Client: The target is a NifU N-terminal domain-containing protein from Chloroflexota: MAEVKKVGSDFDRLAAELQREIDEQERALYSDKVIEESHNPSNLGRMIEPDVRGMVRGWCGDTMEMYLRLDGEKIQEITFMTDGCGPTVACGSTLTKIVQGMLLEKAGEIAPEELIAALDGLPAEHVHCAELAVSALQNALFNWRARR

My starting minibinder is: SPRFYPGVLRIAKNISEARFRQLMGVIRAEADNPEVREDKRARLIIFRDEYRKRGDERKARETQEVLEEVEAQ

Predicted starting complex, target first:
């Protein structure tokens, strides 16, 4: 194939420019913790044969799924998946780290405000990302109760 | 970039109106061959599905129109 033939190159240039603009917007709006957690999330992934699963869809259309492996009533392993934005990924990453090893009942009591504080804040328009993560975990607790 | 274009989804979620129009114009203007057409199609589907998910009917409709143009080639 001819090398610098323009196939895809104009899109790739514009896409790179747009990514840099988004990076600048993130740096202006988000804490260092949100940026780090969104770019290098912990516990992102599906779990094969989880003991319990939670799933919610937010009003924005984004979903969050939580997958739990339990040791008795304690969370032995937890992972999440989402099609949400960076703050949503950061919320999933941070919440799952917080609740690792907790009793599931206690993990279900974590308020969105506690998650936001752990992230050093979120802009008002992204508070719903913390609500979504907490709701997904609460849905897992609801499903676990329904099965016992 | 990864096969499911995670960078493209990030753009779709954050793009301004002016940049969206610019990007659709770039896709329309790209040279056409089977490999480019498949890449165009994959990217357009990501944009369309995101806008449908968000209820952005105007961007979803415009993206679908561009997708139909690409598929007709």
């Amino acid at each position: 194939m001819a090398e610098v033939k323009k196939v895809g190159s104009d899109f790739d240039r514009l896409a790179a420019e747009l990514q840099r603009e988004i990076d600048e917007q993130e740096r202006a709006l988000y804490s260092d913790k949100v940026i780090e957690e969104s770019h290098n999330p912990s516990n992102l992934g599906r779990m094969i044969e989880p003991d319990v699963r939670g799933m919610v869809r937010g009003w924005c259309g984004d979903t969050m799924e939580m997958y739990l492996r339990l040791d008795g009533e304690k969370i032995q392993e937890i992972t999440f998946m989402t099609d949400g934005c960076g703050p949503t990924v950061a919320c999933g990453s941070t919440l799952t780290k917080i609740v690792q090893g907790m009793l599931l009942e206690k993990a279900g009591e974590i308020a969105p405000e506690e998650l936001i504080a752990a992230l050093d804040g979120l802009p008002a328009e992204h508070v719903h990302c913390a609500e979504l993560a907490v709701s997904a975990l609460q849905n897992a607790l609801f499903n676990w109760r329904a099965r016992r | 970039s990864p096969r499911f274009y995670p960078g493209v989804l990030r753009i779709a979620k954050n793009i301004s109106e002016a940049r969206f129009r610019q990007l659709m114009g770039v896709i329309r203007a790209e040279a056409d061959n089977p490999e480019v057409r498949e890449d165009k199609r994959a990217r357009l589907i990501i944009f369309r599905d995101e806008y449908r998910k968000r209820g952005d009917e105007r961007k979803a409709r415009e993206t679908q129109e561009v997708l139909e143009e690409v598929e007709a080639q």

Where does it sit?

Consultant: All structures and binding outcomes here are computed predictions, not measurements. The binder's three helices gather around a target helix, covering its hydrophobic Phe11, Leu14, Ala15, Leu18 and Ile22. Binder arginines pair with that helix's acidic residues, while lysines reach target Asp62 and Asp83.

Client: What does I11Y/R54K do?

Consultant: Predicted affinity decreases sharply. Binder Ile11 sits against target Ala15, Leu18 and Gln19, whereas Arg54 only grazes target Cys60. Tyrosine may be too bulky for that spot, but the variant cannot be placed reliably, and neither mutation is isolated.

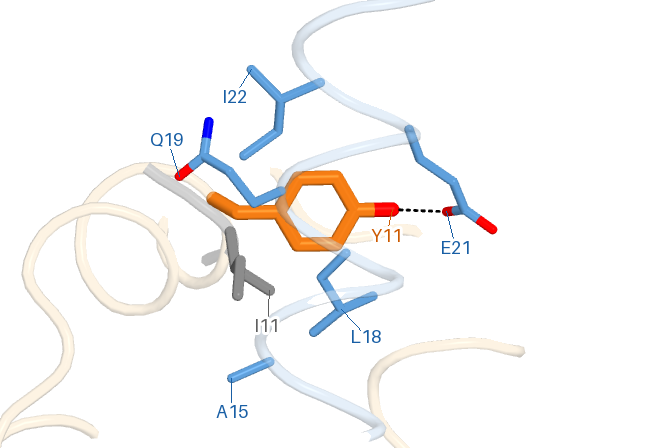
I11Y near target Ala15, Leu18 and Gln19, with the old side chain gray, the new one orange and target residues blue. Throughout, dashed lines are the polar contacts of just the one model drawn; only those that persist from model to model count as bonds in the text.

Client: And R3L/P6L?

Consultant: Predicted affinity increases greatly, making this the current lead. Neither original residue holds a steady contact. Now binder Leu3 meets target Pro41 and Leu44, and Leu6 meets target Leu44 and Val89. Binder Pro2 and Tyr5 also join in around target Met81. The leucines probably bury a hydrophobic patch, and removing proline may steady the first helix.

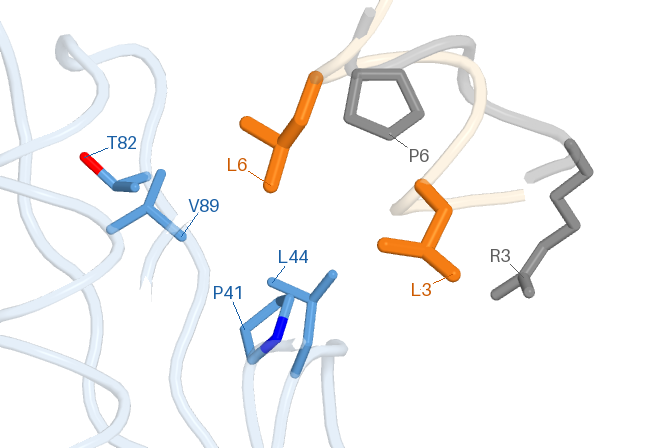
R3L/P6L by target Pro41, Leu44 and Val89, with the old binder laid onto the new pose.

Client: What about adding N14W/E30K?

Consultant: That decreases predicted affinity. Binder Trp14 keeps asparagine's contact with target Ile22 and adds Gln25, Glu26 and Leu29. However, binder Glu30 hydrogen-bonds to target Ser9 and the Asp10 backbone, and lysine does neither. That loss may outweigh the extra packing.

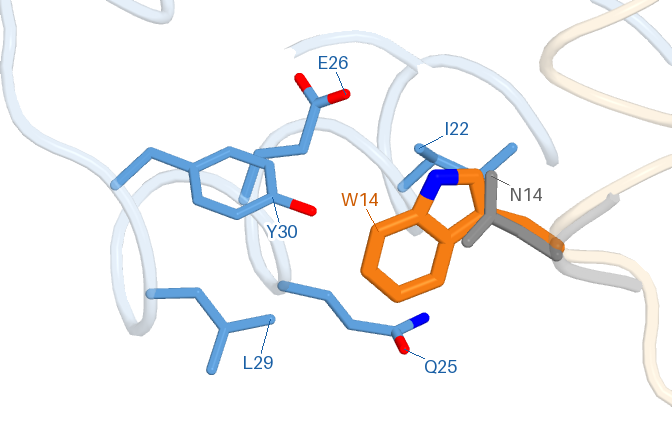
N14W beside target Ile22, Gln25, Glu26 and Leu29.

Client: How does K40Q fare?

Consultant: Predicted affinity increases, and the mutation joins the current lead. In the binder's third helix, Lys40 has no steady partner, while Gln40 rests against target Phe11. A neutral side chain is probably easier to bury beside that ring.

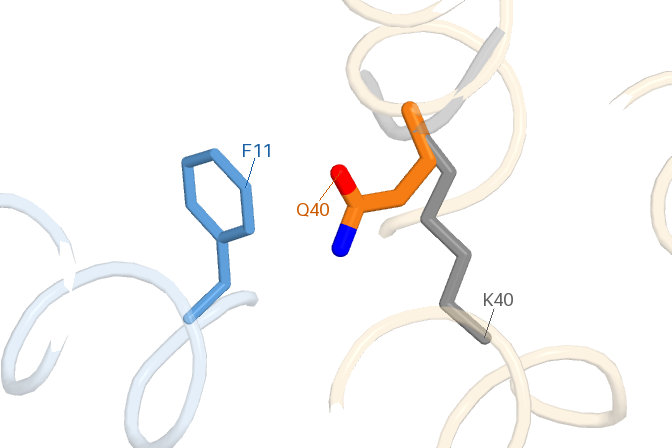
K40Q next to target Phe11.

Client: What happens with L6G/L23P?

Consultant: There is a large decrease in predicted affinity, and no dependable bound arrangement emerges. In the current lead, binder Leu6 covers target Leu44 and Val89, and Leu23 covers target Phe11, Leu14 and Leu18. Glycine and proline remove hydrophobic bulk and tend to destabilize helices, so either could be responsible.

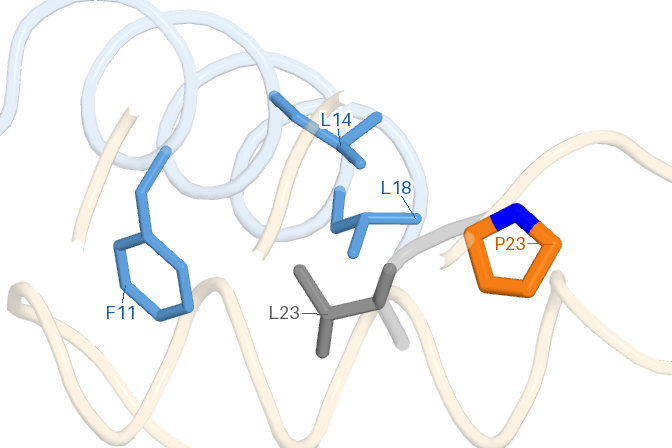
L23P by target Phe11, Leu14 and Leu18, with the variant laid onto the earlier pose.

Client: And L6F/Q40L?

Consultant: Predicted affinity decreases. Binder Leu40 touches target Phe11 as glutamine does. Binder Phe6 keeps leucine's partners and adds target Met81 and Thr82, but binder Pro2 loses Met81, and Leu3 loses target Pro41 and Leu44. The larger ring may displace its neighbours, though Leu40 could also contribute.

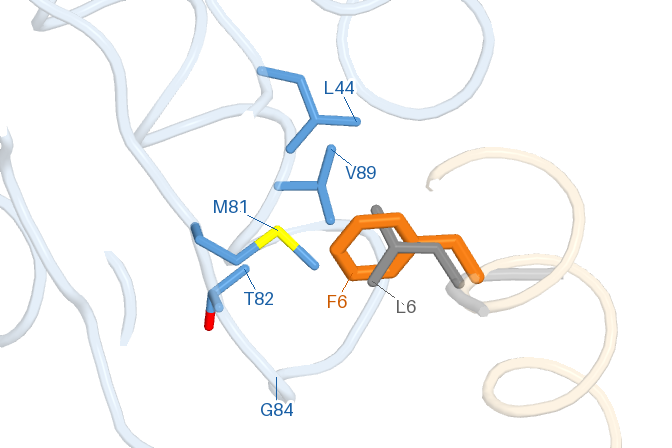
L6F among target Leu44, Met81, Thr82 and Val89.

Client: What comes of K13N/E35R?

Consultant: This variant decreases predicted affinity. Lys13, in the binder's first helix, forms a salt bridge with target Asp62, hydrogen-bonds to the Asp83 backbone and lies along Gly84 and Cys85. The short, neutral asparagine keeps none of this. In a binder loop, Arg35 also gives up glutamate's contact with target Val7, so the blame may be shared.

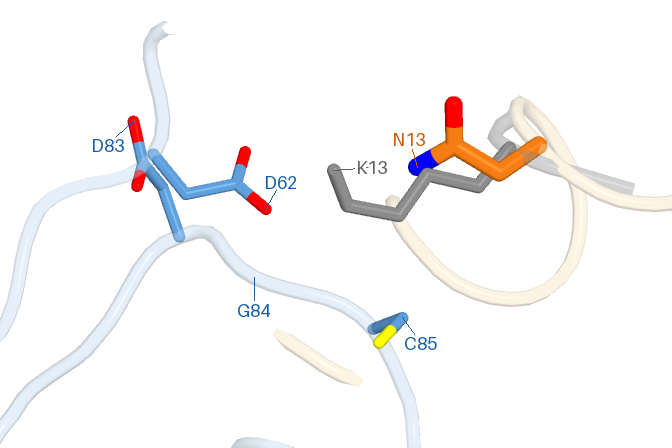
K13N near target Asp62, Asp83, Gly84 and Cys85.

Client: How about A18P?

Consultant: Predicted affinity is essentially unchanged, so the current lead stands. Neither residue at this position in the binder's second helix engages the target. Proline is probably tolerated because it sits near the helix's start. Binder Arg43 loses its salt bridge to target Asp12 without evident cost.

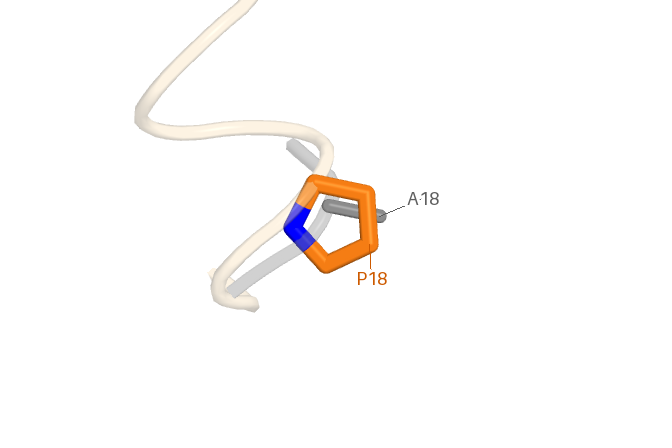
A18P, with no target residue close enough to draw.

Client: What does R21K/R43W give?

Consultant: An increase in predicted affinity, and both mutations enter the current lead. Binder position 43 trades its salt bridge with target Asp12 for packing against Ala15, while still touching Phe11. The binder also loses its hydrogen bonds to target Gln19. Position 21 has no steady contact either way, so tryptophan covering hydrophobic surface is the likelier cause, though it is not tested alone.

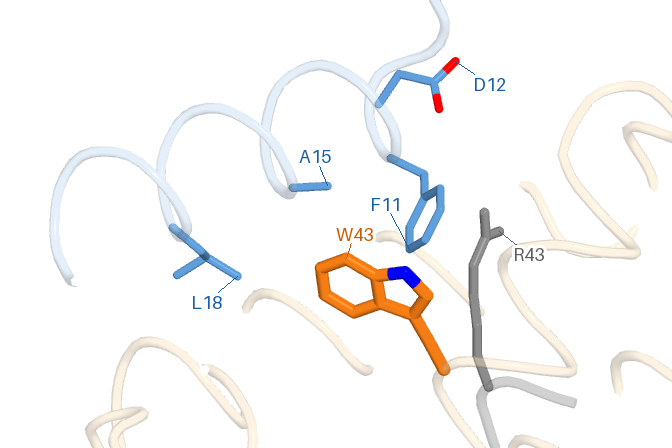
R43W beside target Phe11, Asp12 and Ala15.

Client: And K13S?

Consultant: Predicted affinity decreases. Serine loses all of lysine's contacts, including the salt bridge to target Asp62 and the hydrogen bond to Asp83. This single mutation shows that binder Lys13 matters in the model, presumably through both reach and charge.

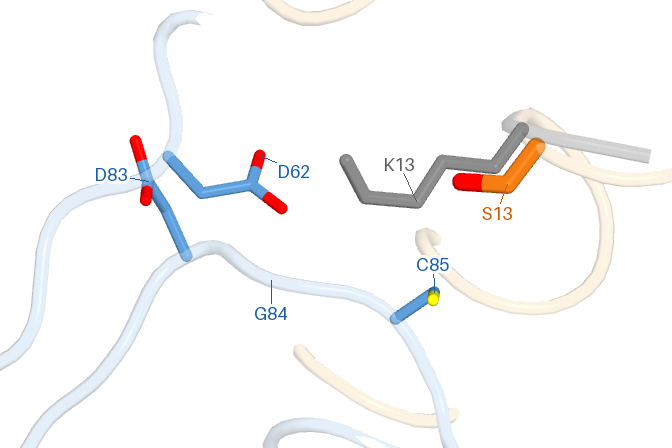
K13S facing target Asp62, Asp83, Gly84 and Cys85.

Client: What about K13M/R19D?

Consultant: Here predicted affinity decreases steeply. Binder Met13 still lies along target Gly84 and Cys85 but lacks lysine's polar bonds. In the binder's second helix, Arg19 pairs with target Glu17 and Glu21. Aspartate keeps only the contact with target Leu18 and puts a negative charge near Glu21, probably turning attraction into repulsion.

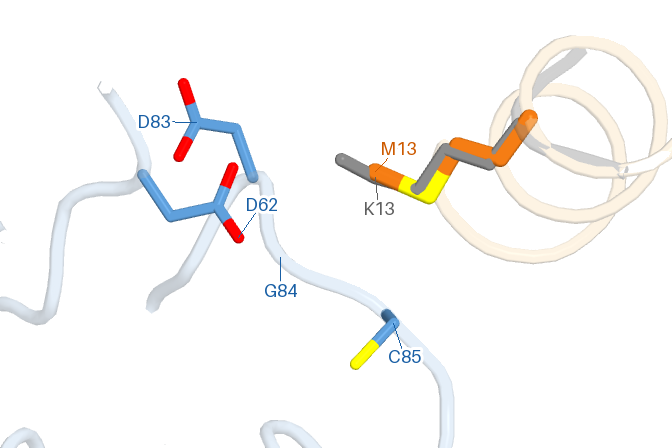
K13M alongside target Asp62, Asp83, Gly84 and Cys85.

Client: How does Y5T/R10Y compare?

Consultant: It brings a large decrease in predicted affinity. Binder Tyr5 leans on target Met81 and Asp83, and the smaller threonine holds neither. Binder Tyr10 still touches target Ile22 and Glu26 and adds Cys85 and Gly86, but forfeits arginine's salt bridges to Asp23 and Glu26. The new packing apparently cannot make up for these losses.

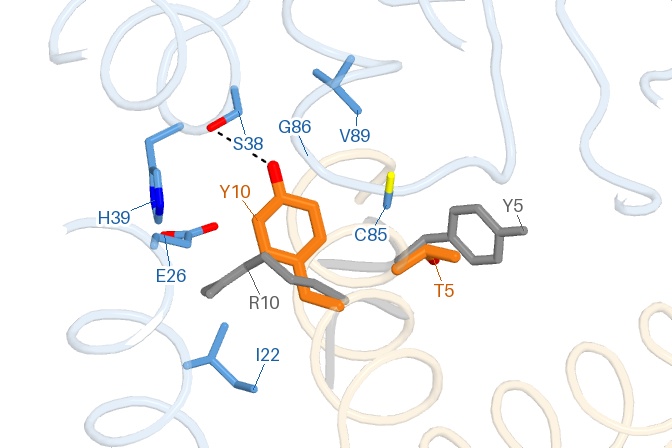
Y5T/R10Y with target Ile22, Glu26, Cys85 and Gly86.

Client: And Q22K?

Consultant: Predicted affinity stays about level, and the mutation is not kept. Binder Gln22 rests on target Leu14, which lysine only brushes. That contact seems to contribute little.

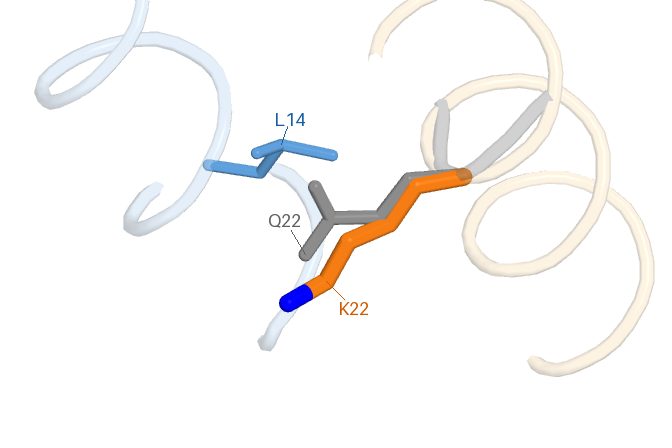
Q22K near target Leu14.

Client: What is the effect of L9Q?

Consultant: Predicted affinity decreases greatly. Binder Leu9 sits against target Asp83, while glutamine just skims Asp83 and Gly84. Binder Pro2 and Tyr5 also lose target Met81, and Tyr5 loses Asp83. The leucine may therefore help seat this whole stretch of the first helix.

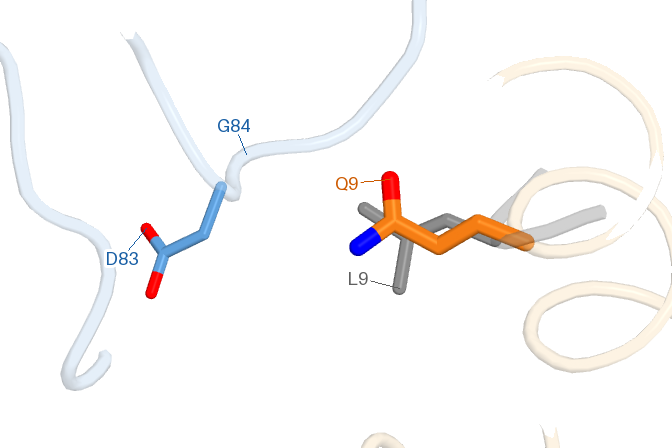
L9Q by target Asp83 and Gly84.

Client: What happens with K13A/V26F?

Consultant: The pair sharply decreases predicted affinity. Binder Ala13 retains only the contact with target Cys85. In the binder's second helix, Val26 fits against target Asp10, Phe11 and Leu14, and phenylalanine loses Phe11. A poorly fitting ring may compound the loss of lysine.

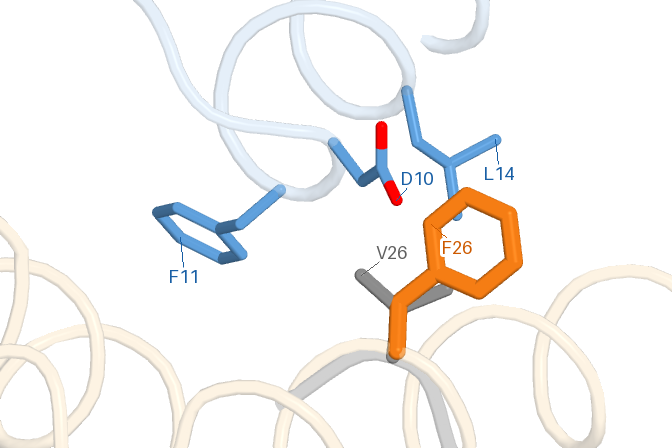
V26F beside target Asp10, Phe11 and Leu14.

Client: And L3R/K53F?

Consultant: Predicted affinity decreases by a wide margin. Binder Arg3 only grazes target Pro41 and Leu44, which leucine covers. In the binder's third helix, Lys53 forms salt bridges with target Asp62 and Asp83 and hydrogen-bonds to the Asp83 backbone, whereas phenylalanine simply rests on target Arg57 and Gly61. Both look mismatched, with a charge at a hydrophobic patch and a nonpolar ring at an acidic one.

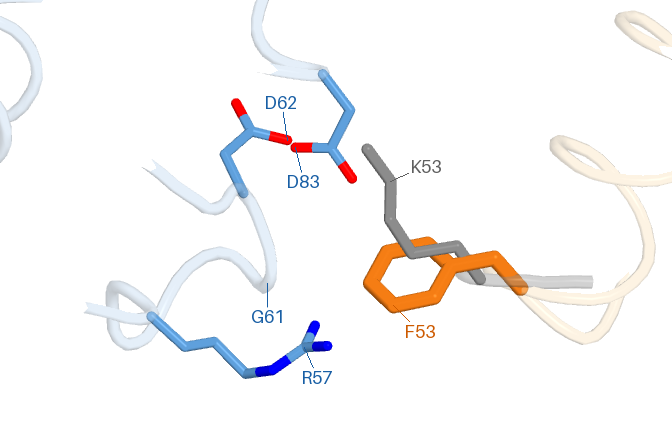
K53F near target Arg57, Gly61, Asp62 and Asp83.

Client: Which design is best overall?

Consultant: The one carrying R3L/P6L/R21K/K40Q/R43W, with predicted affinity far above the start: SPLFYLGVLRIAKNISEARFKQLMGVIRAEADNPEVREDQRAWLIIFRDEYRKRGDERKARETQEVLEEVEAQ

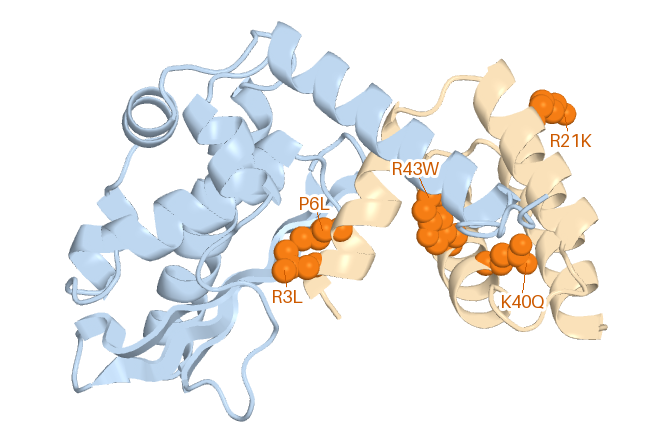
The final complex, with the target pale blue, the binder pale orange and side chains that differ from the start as orange spheres.

Client: So what does this target want from a binder?

Consultant: The predictions favor hydrophobic cover in two places. Binder leucines at 3 and 6 suit the patch of target Pro41, Leu44 and Val89, with binder Leu9 and probably Tyr5 supporting them. Along the target helix bearing Phe11, Leu14 and Leu18, the best design keeps the aliphatic Ile11, Leu23 and Val26 and adds a neutral Gln40 and an aromatic Trp43.

They also favor long, positive side chains facing the target's acids: binder Lys13 and Lys53 at Asp62 and Asp83, Arg10 at Asp23 and Glu26, and Arg19 at Glu17 and Glu21. Of these, only Lys13 is tested alone. The salt bridge to target Asp12 appears dispensable.

They disfavor removing those other salt bridges or putting glutamine at binder position 9. Paired mutations suggest, less certainly, avoiding aromatic rings at 6, 11 and 26, and glycine or proline in place of the interface leucines.